# Reworking a nanobody against the C-terminal domain of CinA

Our target was the C-terminal domain of CinA type S from *Klebsiella pneumoniae*.

Target sequence: MTDSELMQLSEKIGRALKARGATVTTAESCTGGWIAKAITDIAGSSAWFERGFVTYSNEAKSQMIGVSEATLRDNGAVSEPVVVEMAIGALRAARADYAISVAASPGRMAAASKSRSARYGSASPA

Starting nanobody, numbered straight along the chain: QVQLVESGGGSVQAGGSLRLSCAASGTTLSTYSTGWFRQAPGKEREGVAALITSSGSTYYADSVKGRFTVSLDNAKNTVYLQMNSLKPEDTALYYCAAFYSIRVGDIILVLALYWGQGTQVTVSA

Every structure and every change in binding you will hear about was computed; none was measured.

## 1. p.Ile52Val and p.Leu111Gln

We began with two replacements. In the binder's CDR2, Ile52 lay against Glu80, Pro81 and Val84 on a target helix. In CDR3, Leu111 rested on Ile100, in a target strand. Valine is slightly smaller than isoleucine; glutamine swaps a greasy side chain for a polar one.

The mutant was inferior to the parent by the score, so the starting design remained the parent. Val52 kept all three of its predecessor's contacts, while Gln111 made only slight contact with the target's Ala99 and Ile100. Polar Gln111 was probably a poor match for nonpolar Ile100.

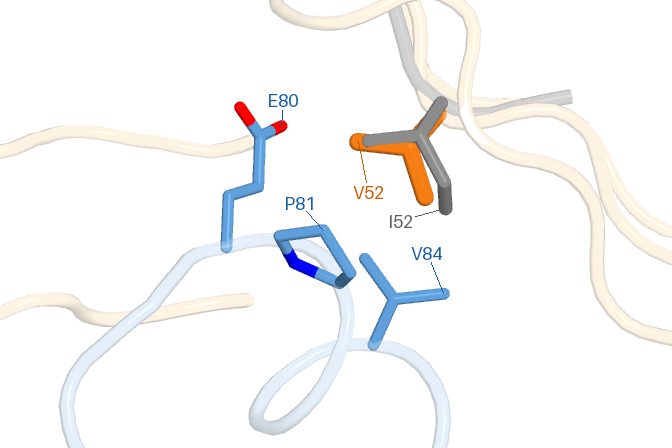
Close-up of p.Ile52Val with target residues Glu80, Pro81 and Val84; the old side chain is gray, the new one orange and the target blue. Here and below, any dashes link polar atoms that lie close in one sampled model; the text counts only contacts that most of the models share.

## 2. p.Ser54Asp, p.Ile107Leu and p.Val110Pro

Ser54, in CDR2, hydrogen-bonded to the target's Glu80. Ile107, in CDR3, sat against Met109 and Ala112 of the target. Val110 covered Val83 and Val84, and its backbone paired with that of Ser101 in a target strand.

Predicted affinity was far lower, and the parent stayed. No reliable binding arrangement emerged, so there were no new contacts to read. One plausible contributor was Asp54, which would have put a negative charge near the negative Glu80.

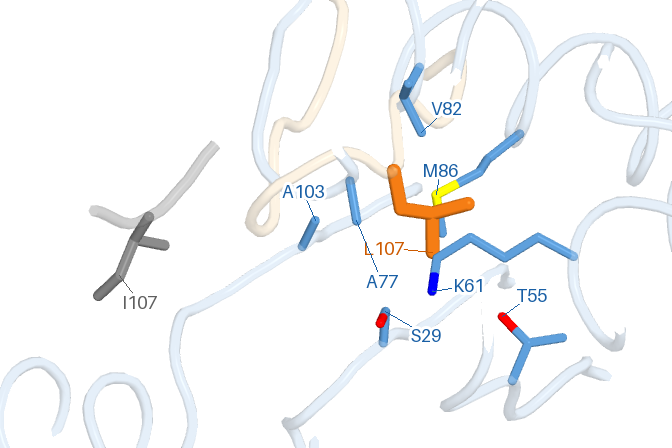
Close-up of p.Ile107Leu, with the mutant laid onto the earlier design's pose, near target residues Ala77, Val82, Met86 and Ala103.

## 3. p.Ile102Val and p.Leu109Tyr

Both replacements fell in CDR3. The binder's Ile102 leaned on the target's Tyr120, and Leu109 just grazed Ile100, Ser101 and Val102 of the target strand. One side chain shrank; the other became a large aromatic.

This mutant was predicted to be neutral, and the parent was kept. Tyr109 settled on the target's Val102, but the binder's new Val102 held no lasting contact. Asp106 and Leu111 also lost their packing against the target's Arg108 and Ile100. Gains and losses may simply have cancelled.

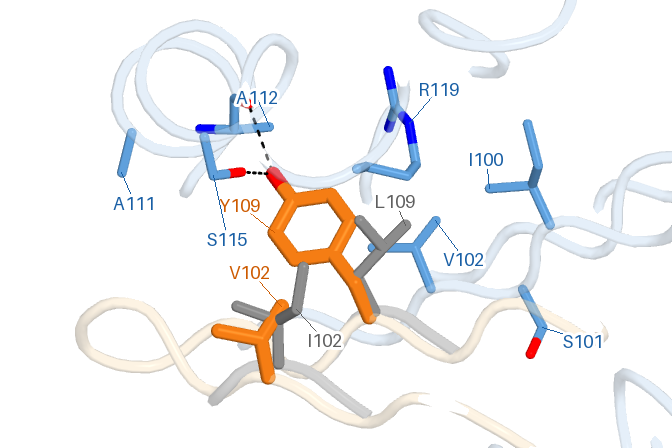
Close-up of p.Leu109Tyr and p.Ile102Val with target residues Ile100, Ser101, Val102 and Arg119.

## 4. p.Tyr59Phe and p.Val110Phe

Tyr59, in CDR2, lay on Glu85 and Ile88 of a target helix. Val110 covered Val83 and Val84 and paired through its backbone with Ser101. Here the tyrosine lost its hydroxyl, and the valine gave way to a much bulkier ring.

The mutant was expected to be a much weaker binder than the parent, which went forward unchanged. The model again gave no dependable arrangement, so the contacts could not explain the drop. Phe110 may have been too large for Val110's place, though neither replacement was tried alone.

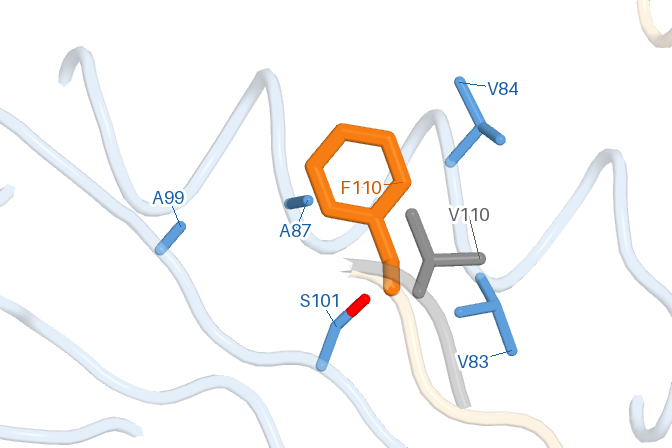
Close-up of p.Val110Phe with target residues Val83, Val84, Ala87, Ala99 and Ser101.

## 5. p.Ser33Gly, p.Asp106Glu and p.Leu113His

Ser33, in CDR1, hydrogen-bonded to the target's Glu80. Asp106, in CDR3, formed a salt bridge with Arg108. Leu113, near the end of CDR3, had only light contact with Tyr98. Glycine removed a side chain, glutamate lengthened an acid, and histidine replaced a greasy residue.

By the score, the mutant was far inferior, and we returned to the parent. The binder had shifted on the target. Gly33 touched nothing steadily, Glu106 hydrogen-bonded to Ser105, and His113 reached Tyr98 and the backbone of Asp97. Framework Glu44 also lost its salt bridge with Arg95. The new polar contacts probably did not repay the lost links to Glu80 and the arginines.

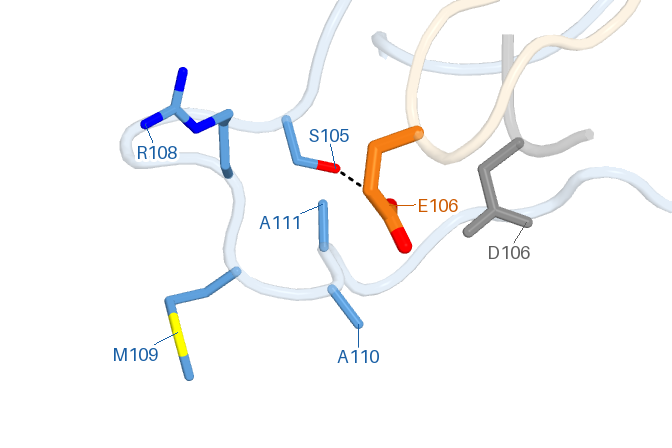
Close-up of p.Asp106Glu, with the old binder laid onto the new pose, near target residues Ser105, Arg108 and Met109.

## 6. p.Tyr100Arg, p.Leu109Met and p.Leu113Pro

Three CDR3 positions changed together. The binder's Tyr100 packed against the target's Tyr120; Leu109 skimmed the strand from Ile100 to Val102; Leu113 lightly met Tyr98.

The mutant was predicted to bind more weakly, so the parent held its place. Arg100 found no steady partner. Met109 rested on Val102 and Pro113 on Tyr98, but Tyr59 let go of Glu85 and Ile88. Swapping an aromatic ring for a charged chain likely cost the contact with Tyr120, although that need not account for the whole result.

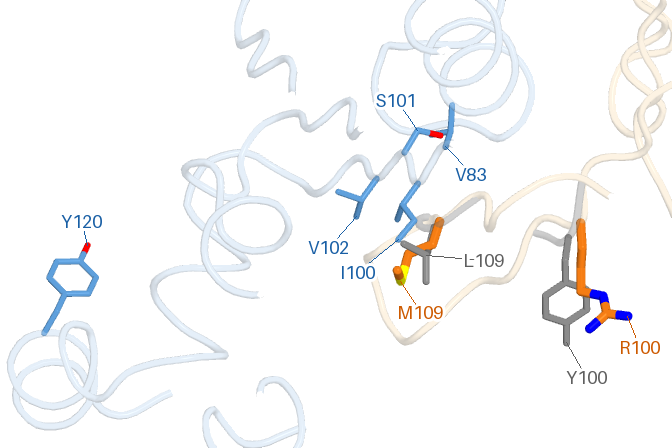
Close-up of p.Leu109Met and p.Tyr100Arg with target residues Val83, Ile100, Ser101, Val102 and Tyr120.

## 7. p.Ser55Trp, p.Ile107Leu and p.Ala112Ile

Ser55, in CDR2, barely reached the target's Pro81. Ile107 sat against the target's Met109 and Ala112. The binder's own Ala112 lay on Ala99 and paired with it backbone to backbone. Two of these replacements added bulk; the third only changed the branching of a greasy chain.

This mutant was superior by the score and became the new parent, carrying all three replacements forward. Trp55 spread over Asn75, Ser79, Glu80 and Pro81. Leu107 met Trp34 and Val102, while Ile112 reached Leu91 and kept its backbone pairing. Trp55's broad surface probably helped, but the three could not be credited separately.

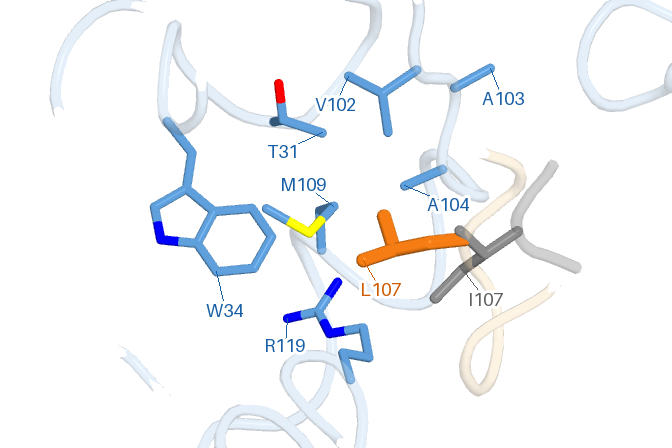
Close-up of p.Ile107Leu with target residues Trp34, Val102, Ala104 and Met109.

## 8. p.Arg103Asp and p.Val104Asp

Two neighbours in CDR3 both became acidic. Arg103 had held no steady contact with the target, and Val104 only brushed Arg119.

The mutant was expected to be a stronger binder than the parent, and both aspartates were carried forward. Asp104 formed a salt bridge with the target's Arg108; Asp103 still touched nothing steadily. Opposite charges offer a likely reason at position 104, while the contacts said nothing about what Asp103 contributed.

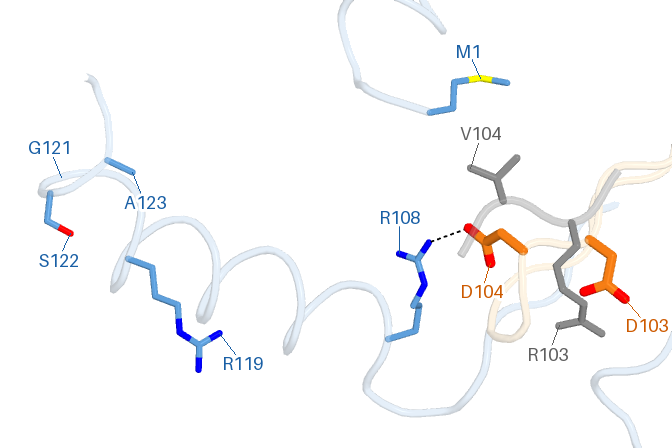
Close-up of p.Val104Asp and p.Arg103Asp with target residues Met1, Arg108 and Arg119.

## 9. p.Trp55Ser and p.Leu107Ile

These replacements took two positions back to their starting residues, leaving Ile112 in place. In the parent, Trp55 covered Asn75, Ser79, Glu80 and Pro81, and Leu107 lay against Trp34, Val102 and Arg108.

Predicted affinity was lower, so Trp55 and Leu107 stayed in the parent. Ser55 again made only faint contact with Pro81, while Ile107 touched Trp34, Ala104 and Met109. A small serine probably could not replace the tryptophan's cover, but the two changes again came together.

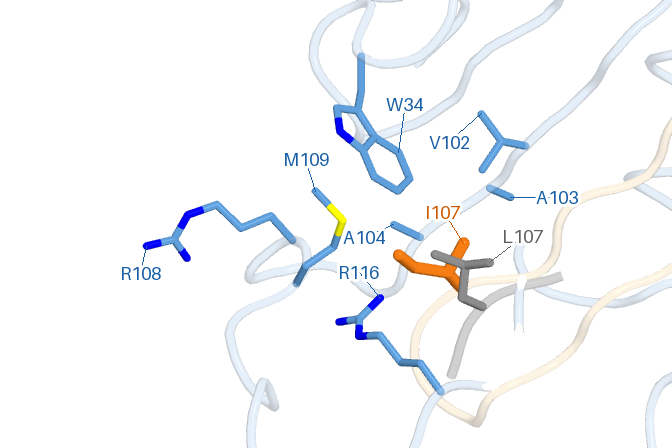
Close-up of p.Leu107Ile with target residues Trp34, Val102, Ala104, Arg108 and Met109.

## 10. p.Ile52Leu and p.Ser101His

Ile52 still lay on Glu80, Pro81 and Val84. The binder's Ser101, in CDR3, hydrogen-bonded to Glu80. One replacement kept size and greasiness; the other brought in a larger ring.

The score barely separated this mutant from its parent; it was predicted to be neutral and was not carried forward. Leu52 held the same three contacts. His101 had no steady partner, but Thr53 and Ser54 made new hydrogen bonds to Glu80, as Trp55 withdrew from Asn75, Ser79 and Glu80. The new bonds may have offset the losses.

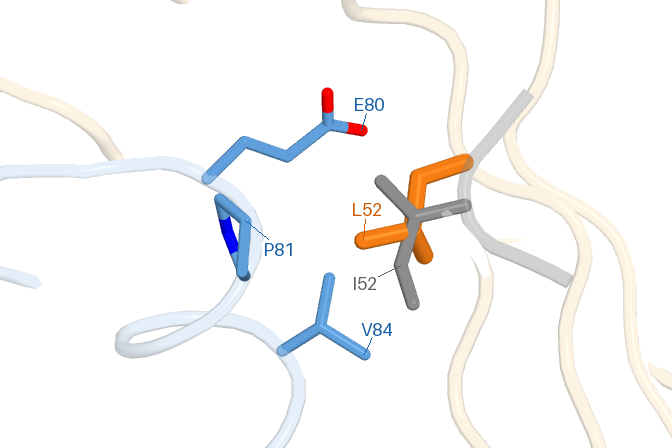
Close-up of p.Ile52Leu with target residues Glu80, Pro81 and Val84.

## 11. p.Phe99Met and p.Leu109Met

Two CDR3 residues became methionine, a long, flexible, nonpolar side chain. Phe99 had rested on Val84 and Ile88 of a target helix, and Leu109 on Ile100 of a strand.

The mutant was predicted to bind more tightly and became the parent, with both methionines kept. Met99 held Val84 but gave up Ile88. Met109 touched Met1, Ile35, Ile100 and Val102. The wider nonpolar contact at 109 was the likelier source of the gain, though no mutant isolated it.

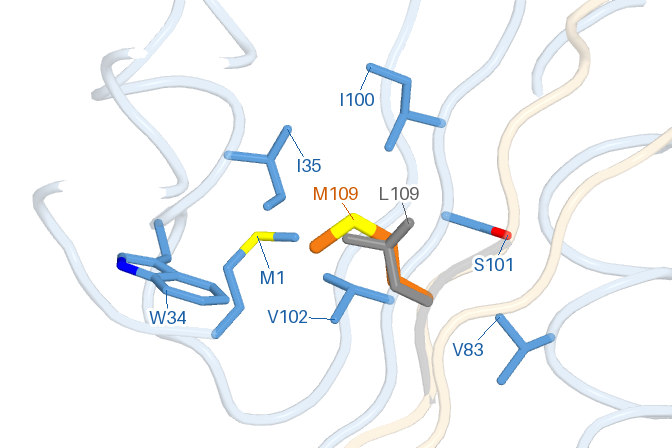
Close-up of p.Leu109Met with target residues Met1, Ile35, Ile100 and Val102.

## 12. p.Tyr59Asp and p.Leu111Arg

Tyr59 lay on Glu85 and Ile88, and Leu111 on Ile100. Both replacements brought in charge: one negative, one positive.

By the score, the mutant was far inferior, and the parent was retained. The binder sat differently. Asp59 gained a salt bridge with Arg92, but Arg111 ended up near Arg20, another positive charge, and against Tyr98. That like-charge encounter probably counted against the mutant.

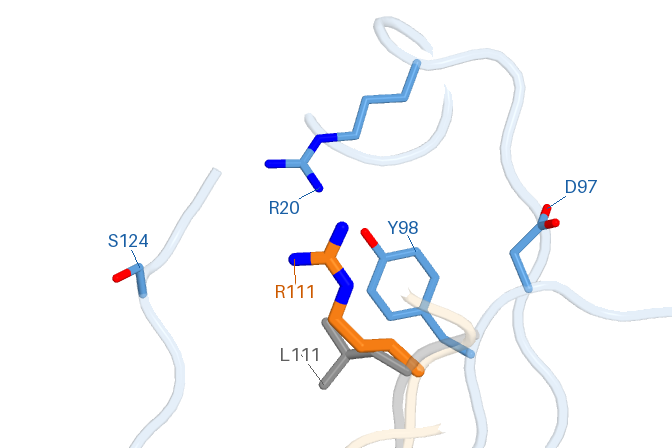
Close-up of p.Leu111Arg, with the old binder laid onto the new pose, near target residues Arg20, Asp97 and Tyr98.

## 13. p.Tyr59Met, p.Val110Ile and p.Leu113Tyr

Tyr59 covered Glu85 and Ile88. Val110 lay on Val83 and Val84 with its backbone paired to Ser101, and Leu113 just met Tyr98. The replacements exchanged a ring for a flexible chain, lengthened the valine slightly, and added a ring at 113.

The mutant was predicted to be strongly deleterious, so none of the three entered the parent. Ile110 kept the valine's contacts and added Glu80; Tyr113 lay on Tyr98. Met59, however, lost Ile88, and Ile112 lost Leu91. Weaker cover of that helix may have contributed, but the contacts did not fully explain so large a fall.

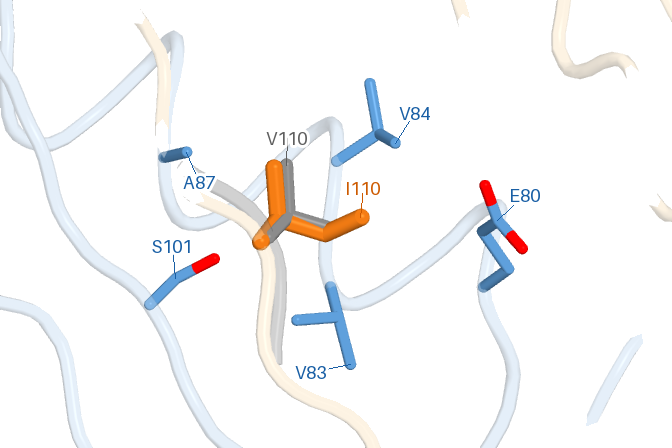
Close-up of p.Val110Ile with target residues Glu80, Val83, Val84 and Ser101.

## 14. p.Ser54Ile and p.Tyr59Lys

Both replacements were in CDR2. Ser54 hydrogen-bonded to Glu80, and Tyr59 lay on Glu85 and Ile88. Isoleucine cannot form a side-chain hydrogen bond; lysine trades the aromatic ring for a positive charge.

The mutant was expected to be a far weaker binder, and the parent stood. No trustworthy arrangement was predicted, so we had no new contacts to inspect. Losing Ser54's polar group beside Glu80 was one likely cost.

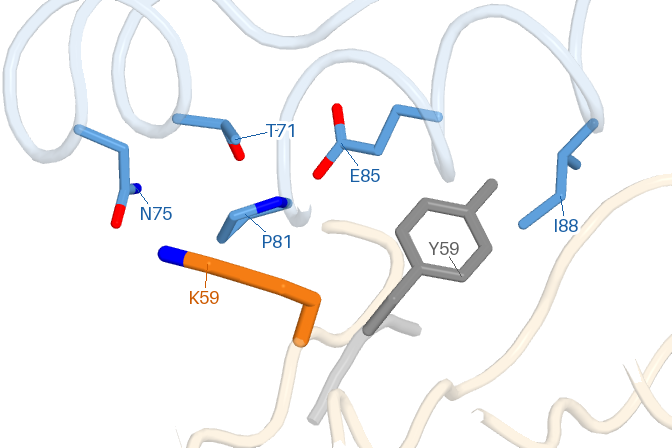
Close-up of p.Tyr59Lys with target residues Asn75, Pro81, Glu85 and Ile88.

## 15. p.Val110Phe and p.Leu111Ile

Val110 covered Val83 and Val84 and paired with Ser101; Leu111 rested on Ile100. The first replacement was much bulkier, the second nearly the same size.

Predicted affinity was far lower, and the parent was unchanged. Phe110 kept those contacts and added Ala87, and Ile111 still met Ile100. Elsewhere, Ser33 and the binder's Ser101 lost their hydrogen bonds to Glu80, and Met99 left Val84. The bulk of Phe110 may have disturbed its surroundings, but Ile111 changed at the same time.

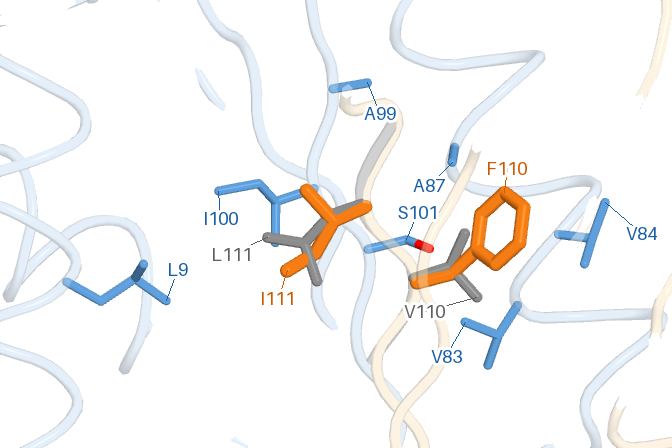
Close-up of p.Val110Phe and p.Leu111Ile with target residues Val83, Val84, Ala87, Ile100 and Ser101.

## The best design and what this target wants

The overall best was the mutant from trial 11, predicted to be a far stronger binder than the start. It carried Trp55, Met99, Asp103, Asp104, Leu107, Met109 and Ile112.

Final sequence: QVQLVESGGGSVQAGGSLRLSCAASGTTLSTYSTGWFRQAPGKEREGVAALITSWGSTYYADSVKGRFTVSLDNAKNTVYLQMNSLKPEDTALYYCAAMYSIDDGDLIMVLILYWGQGTQVTVSA

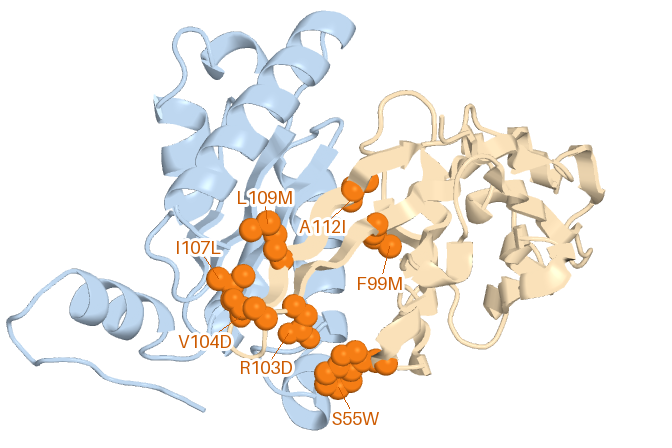
The whole final complex, with the target pale blue, the binder pale orange and the side chains that differ from the start shown as orange spheres.

What did the predictions favor? First, a nonpolar CDR3 along the target strand. Val110 and Leu111 were best left alone: proline, phenylalanine and isoleucine at 110, and glutamine, arginine and isoleucine at 111, all appeared in weaker mutants, always with companions. Leu107, Met109 and Ile112 belonged to the best design, but Leu107 and Met109 also occurred in losing combinations, so context counted.

Second, good cover for the helix spanning Glu80 to Leu91. Trp55 was favored over serine, though position 107 changed alongside it each time. Tyr59 looked hard to replace: phenylalanine, aspartate, methionine and lysine all came with large losses, though never alone. At 52, leucine appeared tolerable.

Third, small polar groups facing Glu80. Ser33 and Ser54 supplied them, and mutants that changed either were predicted to be far worse, again with other replacements present. Ser101 seemed more forgiving. An acid at 54 was best avoided.

Finally, acids facing the target's arginines. Asp104 and Asp106 met Arg108, while Glu44 and Glu46 lay against Arg92. Yet Asp59 showed that a new salt bridge did not guarantee a better prediction. On balance, the predictions favored acids near the arginines, a greasy center, and caution wherever two replacements had never been separated.